User: The target is a bacterial glycine-rich cell wall structural protein.
Target sequence: MKVMLATKGSALDSEIDDRFARAGYFLIYDDETQHLDVIDNSKQLSHGAGPQAVQIAIDNACCCLLSAIPGENAIKAIKSAGIEVYEAVGLSASQALEKLKTNQLKKL
Starting antibody Fv: VH: EVQLVQSGAEVKKPGSSVKVSCKASGYTFTDYYMHWVRQAPGQGLEWIGEIDPEDGDTNYNQKFKDRATLTVDKSTSTAYMELSSLRSEDTAVYYCARAPDDEEGNDELVIWGQGTLVTVSS VL: DIQMTQSPSSVSASVGDRVTITCKASQGILFFLAWYQQKPGKSPKLLIYAANILQSGVPSRFSDSGSGTDFTLTISSLQPEDFATYFCQQNYSFLITFGGGTKVEIK

Predicted complex (target, then binder):
């Protein structure tokens, strides 16, 4: 299973960003292989950040998104694609992944 | 109140240029991209481009890239759209518009100027 | 480019009628669709965003259904102030595009 995380930095010890679509990075973590893909999102879009972020999750076949609460357009699009959304602000990416495994995250 | 007030209607000949102004008030001008959209008579809306008033960075619809120039004057909180090499099909109402402050990248155009009719005729 | 196709181009209707307007995207846009109302001589006014969320101050008689490529704006009981032209807009791609519009006229 692949999990998408919206983070401030490029590593698993990075904090979850307090923004979804405009997070510094998107991490794609494959739970089965423990492979990490890092997508640099630090170059901010003028508009269309929400659709781009949603498309990244879809294109990578992500089951789950661990992030701040997405905007209304984005959360609706993500859920309609069958991707589960969890609020993870205040955690590192590794902490968020651990809490996901133990069912300790708030599902949106 | 947030307002966008545009310059008055213009009549132009083919081959000339027009510069439409859009004065912003009621918000911090440099915090939001300014969009430009046009509407030919009886037709739909067409996005021309956008400008970041903070640094003057622009993005254009490729259709207009060679003829449109977007600029700002921060001291007067005014955006400008210049269209050159005018043709009769450029006859339209030209709007400036602003999206809400949405850090999640939602780009609905909520605040619109009143529109500027530009007529291009021989 | 994502083309937005509206139909019909015009509708003749009476006060109290149910009016439906369709908007089709040339490719999937998920829920990244907005509807605008425009009265003659006025700038567009946002009605609905995220396909089905009403902008503040918009009456509940306006609604949208659909996702992906096919969207429908419904006015459940037409009022005199609803005679206007309606446009859809996608903001899925960076290049913003609009439908051609649907004029709702008095019958």
């Amino acid at each position: 299973m692949k999990v998408m995380l919206a983070t401030k930095g490029s590593a698993l010890d990075s904090e979850i960003d307090d923004r979804f679509a405009r997070a510094g990075y998107f991490l794609i973590y494959d739970d089965e292989t423990q492979h990490l893909d890092v997508i640099d999102n630090s170059k901010q879009l003028s508009h269309g950040a929400g659709p781009q972020a949603v498309q990244i999750a879809i294109d990578n076949a992500c089951c789950c998104l661990l992030s701040a609460i997405p905007g209304e357009n984005a959360i609706k699009a993500i859920k309609s694609a069958g991707i589960e959304v969890y609020e993870a602000v205040g955690l590192s990416a590794s902490q968020a992944l651990e809490k996901l495994k133990t069912n300790q995250l708030k599902k949106l | 109140e947030v307002q966008l007030v545009q310059s008055g209607a213009e009549v132009k000949k083919p081959g000339s240029s027009v510069k439409v102004s859009c004065k912003a008030s009621g918000y911090t001008f440099t915090d939001y991209y300014m969009h430009w959209v046009r509407q030919a008579p009886g037709q739909g809306l067409e996005w021309i481009g956008e400008i970041d008033p903070e640094d003057g960075d622009t993005n254009y619809n490729q259709k207009f890239k060679d003829r449109a120039t977007l600029t700002v004057d921060k001291s007067t909180s005014t955006a400008y759209m210049e269209l050159s090499s005018l043709r009769s099909e450029d006859t339209a109402v030209y709007y400036c518009a602003r999206a809400p402050d949405d850090e999640e990248g939602n780009d609905e155009l909520v605040i619109w100027g009143q529109g500027t009719l530009v007529t291009v005729s021989s | 480019d994502i083309q937005m196709t509206q139909s019909p181009s015009s509708v003749s209707a009476s006060v109290g009628d149910r009016v439906t307007i369709t908007c089709k995207a040339s490719q999937g846009i998920l829920f990244f669709l907005a509807w605008y109302q425009q009265k003659p001589g006025k700038s567009p006014k946002l009605l609905i965003y995220a396909a089905n969320i009403l902008q503040s101050g918009v009456p509940s008689r306006f609604s949208d259904s659909g996702s992906g490529t096919d969207f429908t704006l419904t006015i459940s009981s037409l009022q005199p102030e609803d005679f206007a032209t309606y446009f859809c807009q996608q903001n899925y791609s960076f290049l913003i595009t609009f439908g051609g519009g649907t004029k709702v006229e008095i019958k």

Reply: All structures and binding outcomes here are computed predictions, not assay measurements.

User: Numbering each chain sequentially, with H: for heavy, L: for light and no prefix for the target, what does F to W at position L:32 do?

Reply: L:F32 rests against G50, P51, N73 and A77. The variant is predicted to bind worse, so the start remains the incumbent. No reliable complex emerges to show why.

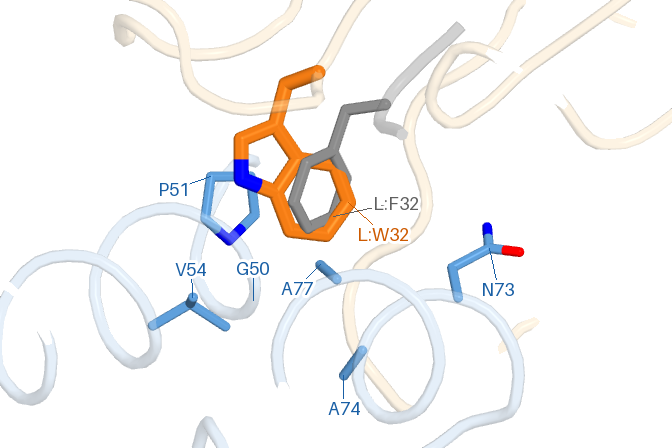
F to W at L:32 near P51, N73 and A77, with the old side chain gray, the new orange and target residues blue. Here and below, any dashes link polar atoms that lie close in one sampled model; the text counts only contacts that most of the models share.

User: What about N to Y at position L:91 with F to A at L:94?

Reply: L:N91 grazes P51 and N73, while L:F94 contacts H47 and hydrogen-bonds to it through the backbone. The pair is predicted to bind better and becomes the incumbent. L:Y91 lies against N73 and hydrogen-bonds to it, and L:A94 keeps both H47 interactions. Tyrosine's reach may help, though neither substitution is isolated.

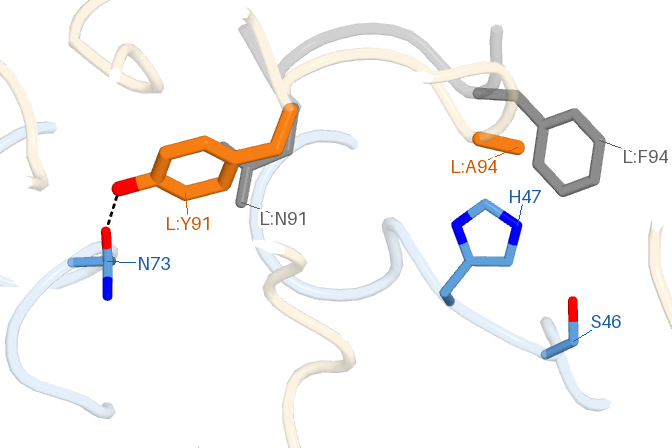
N to Y at L:91 and F to A at L:94, with S46, H47 and N73.

User: And F to L at position L:32?

Reply: The ring touches P51, N73 and A77. Predicted binding is worse, so phenylalanine stays. Leucine misses A77, and L:Y91 loses its packing against N73, suggesting that leucine underfills this spot.

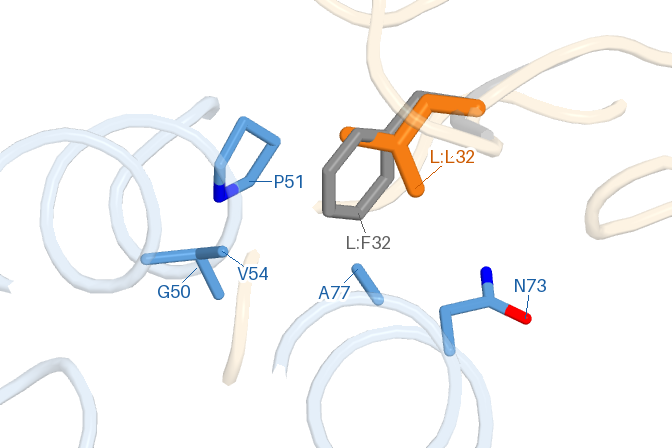
F to L at L:32, with P51, N73 and A77.

User: Suppose we combine E to H at position H:50, F to S at L:32 and A to Q at L:50?

Reply: H:E50 hydrogen-bonds to H47, L:F32 covers P51, N73 and A77, and L:A50 touches N73. This variant is predicted to bind far worse and is dropped. It has no dependable pose; losing the ring is one plausible cause.

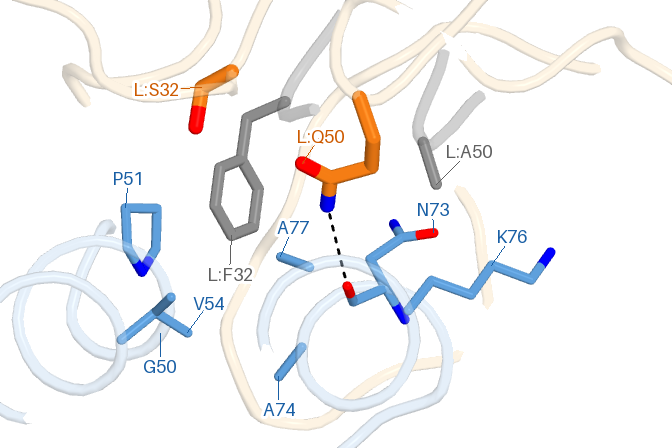
F to S at L:32 and A to Q at L:50, with P51, N73 and K76.

User: How does N to D at position H:106 fare?

Reply: H:N106 sits against N73. With aspartate the design is predicted to bind better, making it the incumbent. H:D106 keeps that contact and adds a hydrogen bond, probably because carboxylate is a good acceptor for the N73 amide. H:Y33 meanwhile lets go of S46.

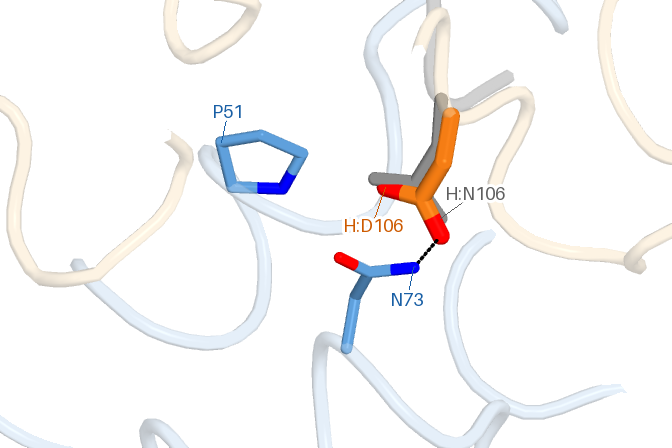
N to D at H:106, with P51 and N73.

User: What about G to E at position H:105, D to E at H:107 and L to E at L:30?

Reply: The H:G105 backbone hydrogen-bonds to H47 and G48, H:D107 bonds to H47, and L:L30 touches V54 and I58. Far worse binding is predicted, and the incumbent stands. No trustworthy structure results, but replacing glycine could strain the loop, and glutamate suits a hydrophobic patch poorly.

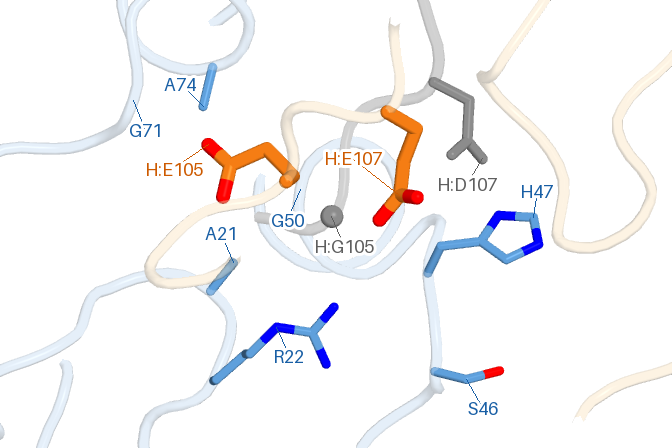
G to E at H:105 and D to E at H:107, with R22, S46 and H47.

User: And E to L at position H:104 with F to L at L:32?

Reply: H:E104 touches A21 and hydrogen-bonds to the backbones of A49, G50 and G71; L:F32 meets P51, N73 and A77. The pair is predicted to bind far worse and is discarded. Its placement is uncertain, and since leucine at L:32 already hurt alone, H:L104 cannot be singled out.

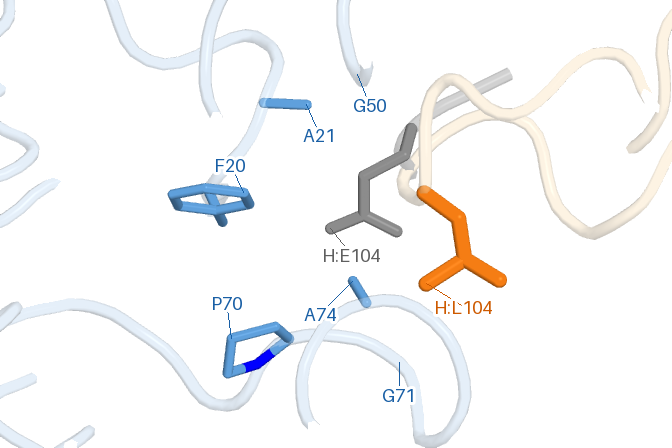
E to L at H:104, with A21, G50 and G71.

User: What does Y to F at position H:33 do?

Reply: H:Y33 leans on H47. Predicted binding is about the same, so tyrosine stays. Phenylalanine touches S46 and H47, while H:D107 loses its bond to H47. The hydroxyl seems dispensable here.

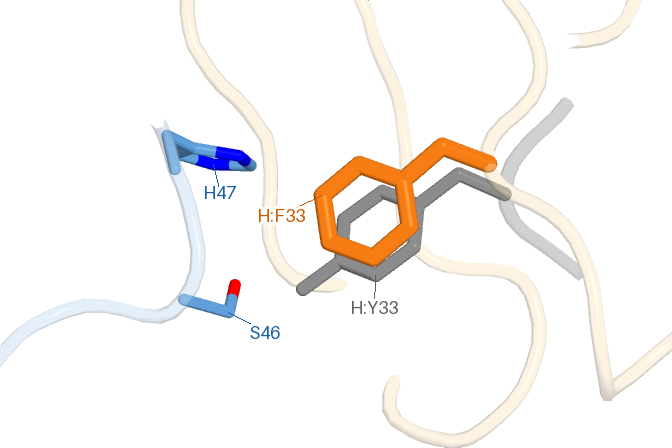
Y to F at H:33, with S46 and H47.

User: How about E to R at position H:103, L to W at L:30 and F to L at L:31?

Reply: H:E103 touches R19, and its backbone bonds to R22. L:L30 meets V54 and I58, and L:F31 meets K76, A77 and S80. The combination is predicted to bind far worse and is not kept. Tryptophan adds Q55 and A77, leucine trades S80 for N73, and the backbone bonds to R22 and G50 disappear. Arginine near R19 and R22 may be repelled, though this round cannot separate the causes.

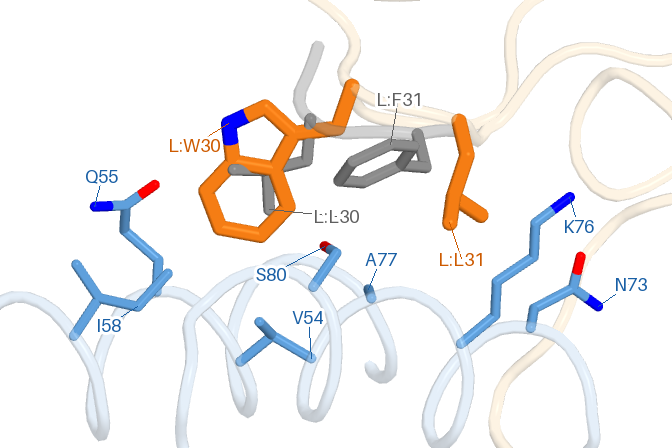
L to W at L:30 and F to L at L:31, with V54, I58, K76 and A77.

User: What does F to W at position L:32 do on this incumbent?

Reply: L:F32 still covers P51, N73 and A77. This time predicted binding is essentially unchanged, and phenylalanine stays. Tryptophan also reaches G50, V54 and A74, but H:E108 loses its bond to N73, perhaps offsetting that. Given the first round, tolerance for tryptophan seems to depend on the surrounding residues.

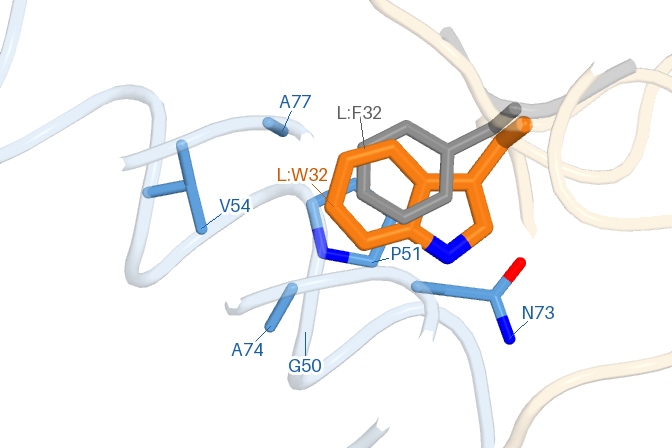
F to W at L:32, with G50, V54, N73 and A74.

User: And D to S at position H:57, E to G at H:104 and A to S at L:94?

Reply: H:D57 has no lasting contact, H:E104 holds A21, A49, G50 and G71, and L:A94 meets H47. The prediction is worse binding, leaving the incumbent in place. H:S57 stays unengaged, L:S94 keeps only the backbone bond, and glycine merely brushes G50 and G71. Losing the H:104 hydrogen bonds is a likely contributor.

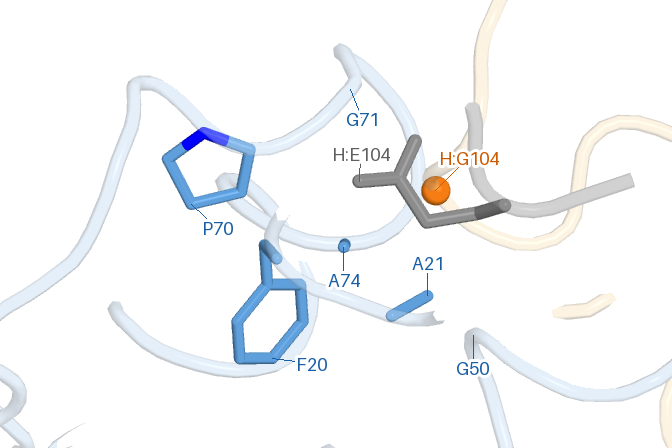
E to G at H:104, with A21, G50 and G71.

User: What about N to A at position H:59 with Y to S at L:91?

Reply: H:N59 skims H47, while L:Y91 contacts and hydrogen-bonds to N73. This pair is predicted to bind worse and is set aside. Alanine remains marginal and serine loses N73, probably because it is too short.

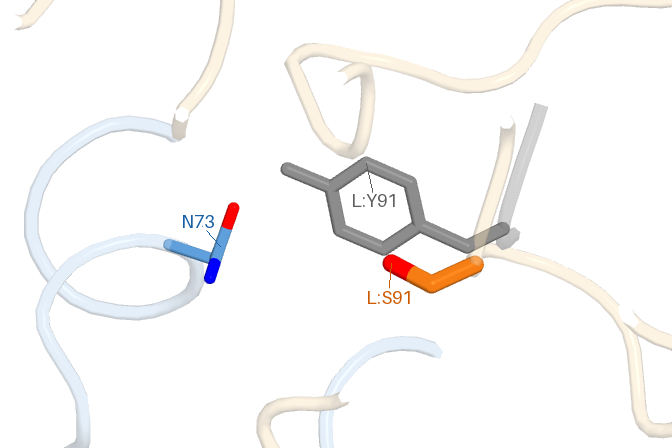
Y to S at L:91, with N73.

User: And E to Y at position H:50?

Reply: H:E50 touches H47 and hydrogen-bonds to it. Predicted binding hardly moves, so glutamate stays. Tyrosine lies against H47 and bonds to S46 instead, apparently an even trade.

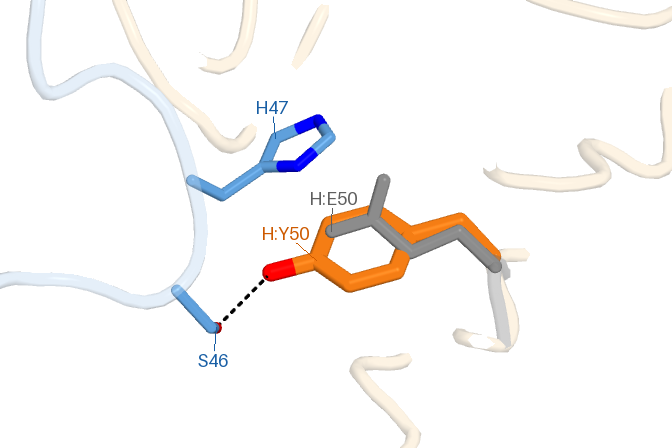
E to Y at H:50, with S46 and H47.

User: How does F to L at position L:32 fare alone on this incumbent?

Reply: The ring's partners remain P51, N73 and A77. With leucine, binding is predicted to be far worse, so the incumbent holds. There is no reliable pose, but a flat aromatic face seems to matter. This substitution alone could account for the earlier result with H:L104.

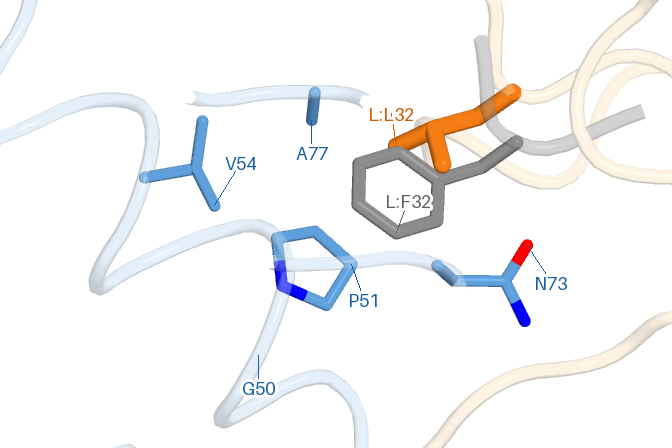
F to L at L:32, with P51, N73 and A77.

User: What about F to V at position L:31?

Reply: L:F31 lies along K76, A77 and S80. The valine variant is predicted to bind far better and becomes the incumbent. It keeps K76 and A77 and gives up S80. A compact side chain may fit this helix more easily, but the contacts do not explain so large a gain.

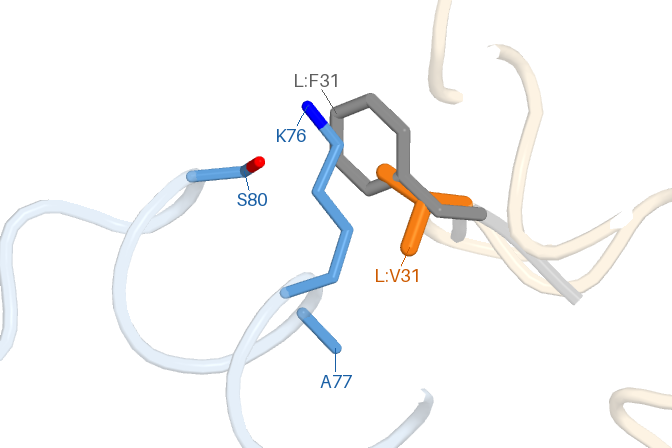
F to V at L:31, with K76, A77 and S80.

User: And N to L at position H:59, E to Q at H:108 and N to G at L:52?

Reply: H:N59 has no stable contact, H:E108 hydrogen-bonds to N73, and L:N52 to K76. Better binding is predicted, and all three carry forward. Leucine settles against H47. The other two lose their hydrogen bonds, but the backbones of L:A50 and L:A51 now bond to K76. Either the added packing or the room glycine leaves for K76 may help.

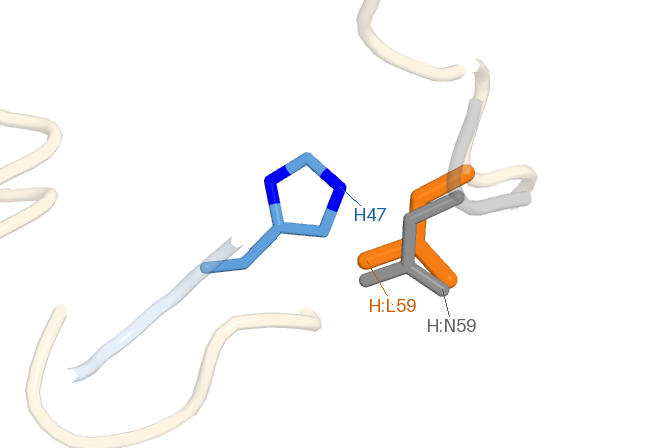
N to L at H:59, with H47.

User: Which design ranks highest overall?

Reply: This incumbent, which is predicted to bind far better than the start. It carries H:L59, H:D106, H:Q108, L:V31, L:G52, L:Y91 and L:A94.
Its sequence: VH: EVQLVQSGAEVKKPGSSVKVSCKASGYTFTDYYMHWVRQAPGQGLEWIGEIDPEDGDTLYNQKFKDRATLTVDKSTSTAYMELSSLRSEDTAVYYCARAPDDEEGDDQLVIWGQGTLVTVSS VL: DIQMTQSPSSVSASVGDRVTITCKASQGILVFLAWYQQKPGKSPKLLIYAAGILQSGVPSRFSDSGSGTDFTLTISSLQPEDFATYFCQQYYSALITFGGGTKVEIK

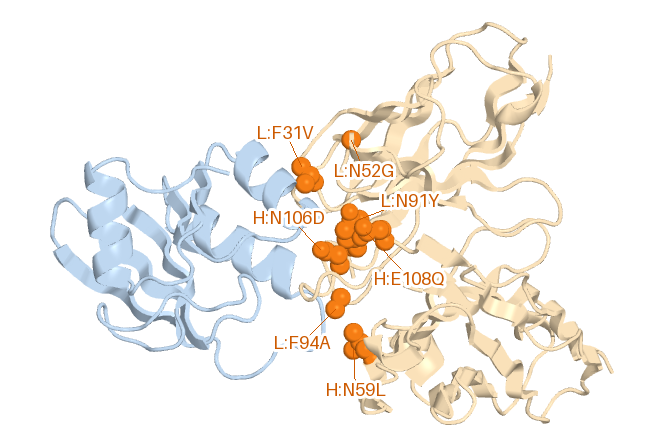
The final complex, target pale blue and binder pale orange, with side chains that differ from the start as orange spheres.

User: What does this target want from a binder?

Reply: The predictions favor surrounding N73 with aspartate at H:106, tyrosine at L:91 and phenylalanine at L:32, whose ring also covers P51 and A77. They favor compact valine at L:31 against K76 and A77, and retain leucine at L:30 against V54 and I58.

In the best modelled complex, H:E104 bonds to the target backbone at A49, G50 and G71, and the H:E103 backbone bonds to R22. H47 is enclosed by H:Y33, H:E50, H:L59 and L:A94, with phenylalanine tolerated at H:33 and tyrosine at H:50.

The predictions most clearly disfavor leucine at L:32, and tryptophan there gains nothing. On the weaker evidence of combined substitutions, they also discourage shortening L:Y91, replacing H:E104 or H:G105, and placing glutamate at L:30 or arginine at H:103.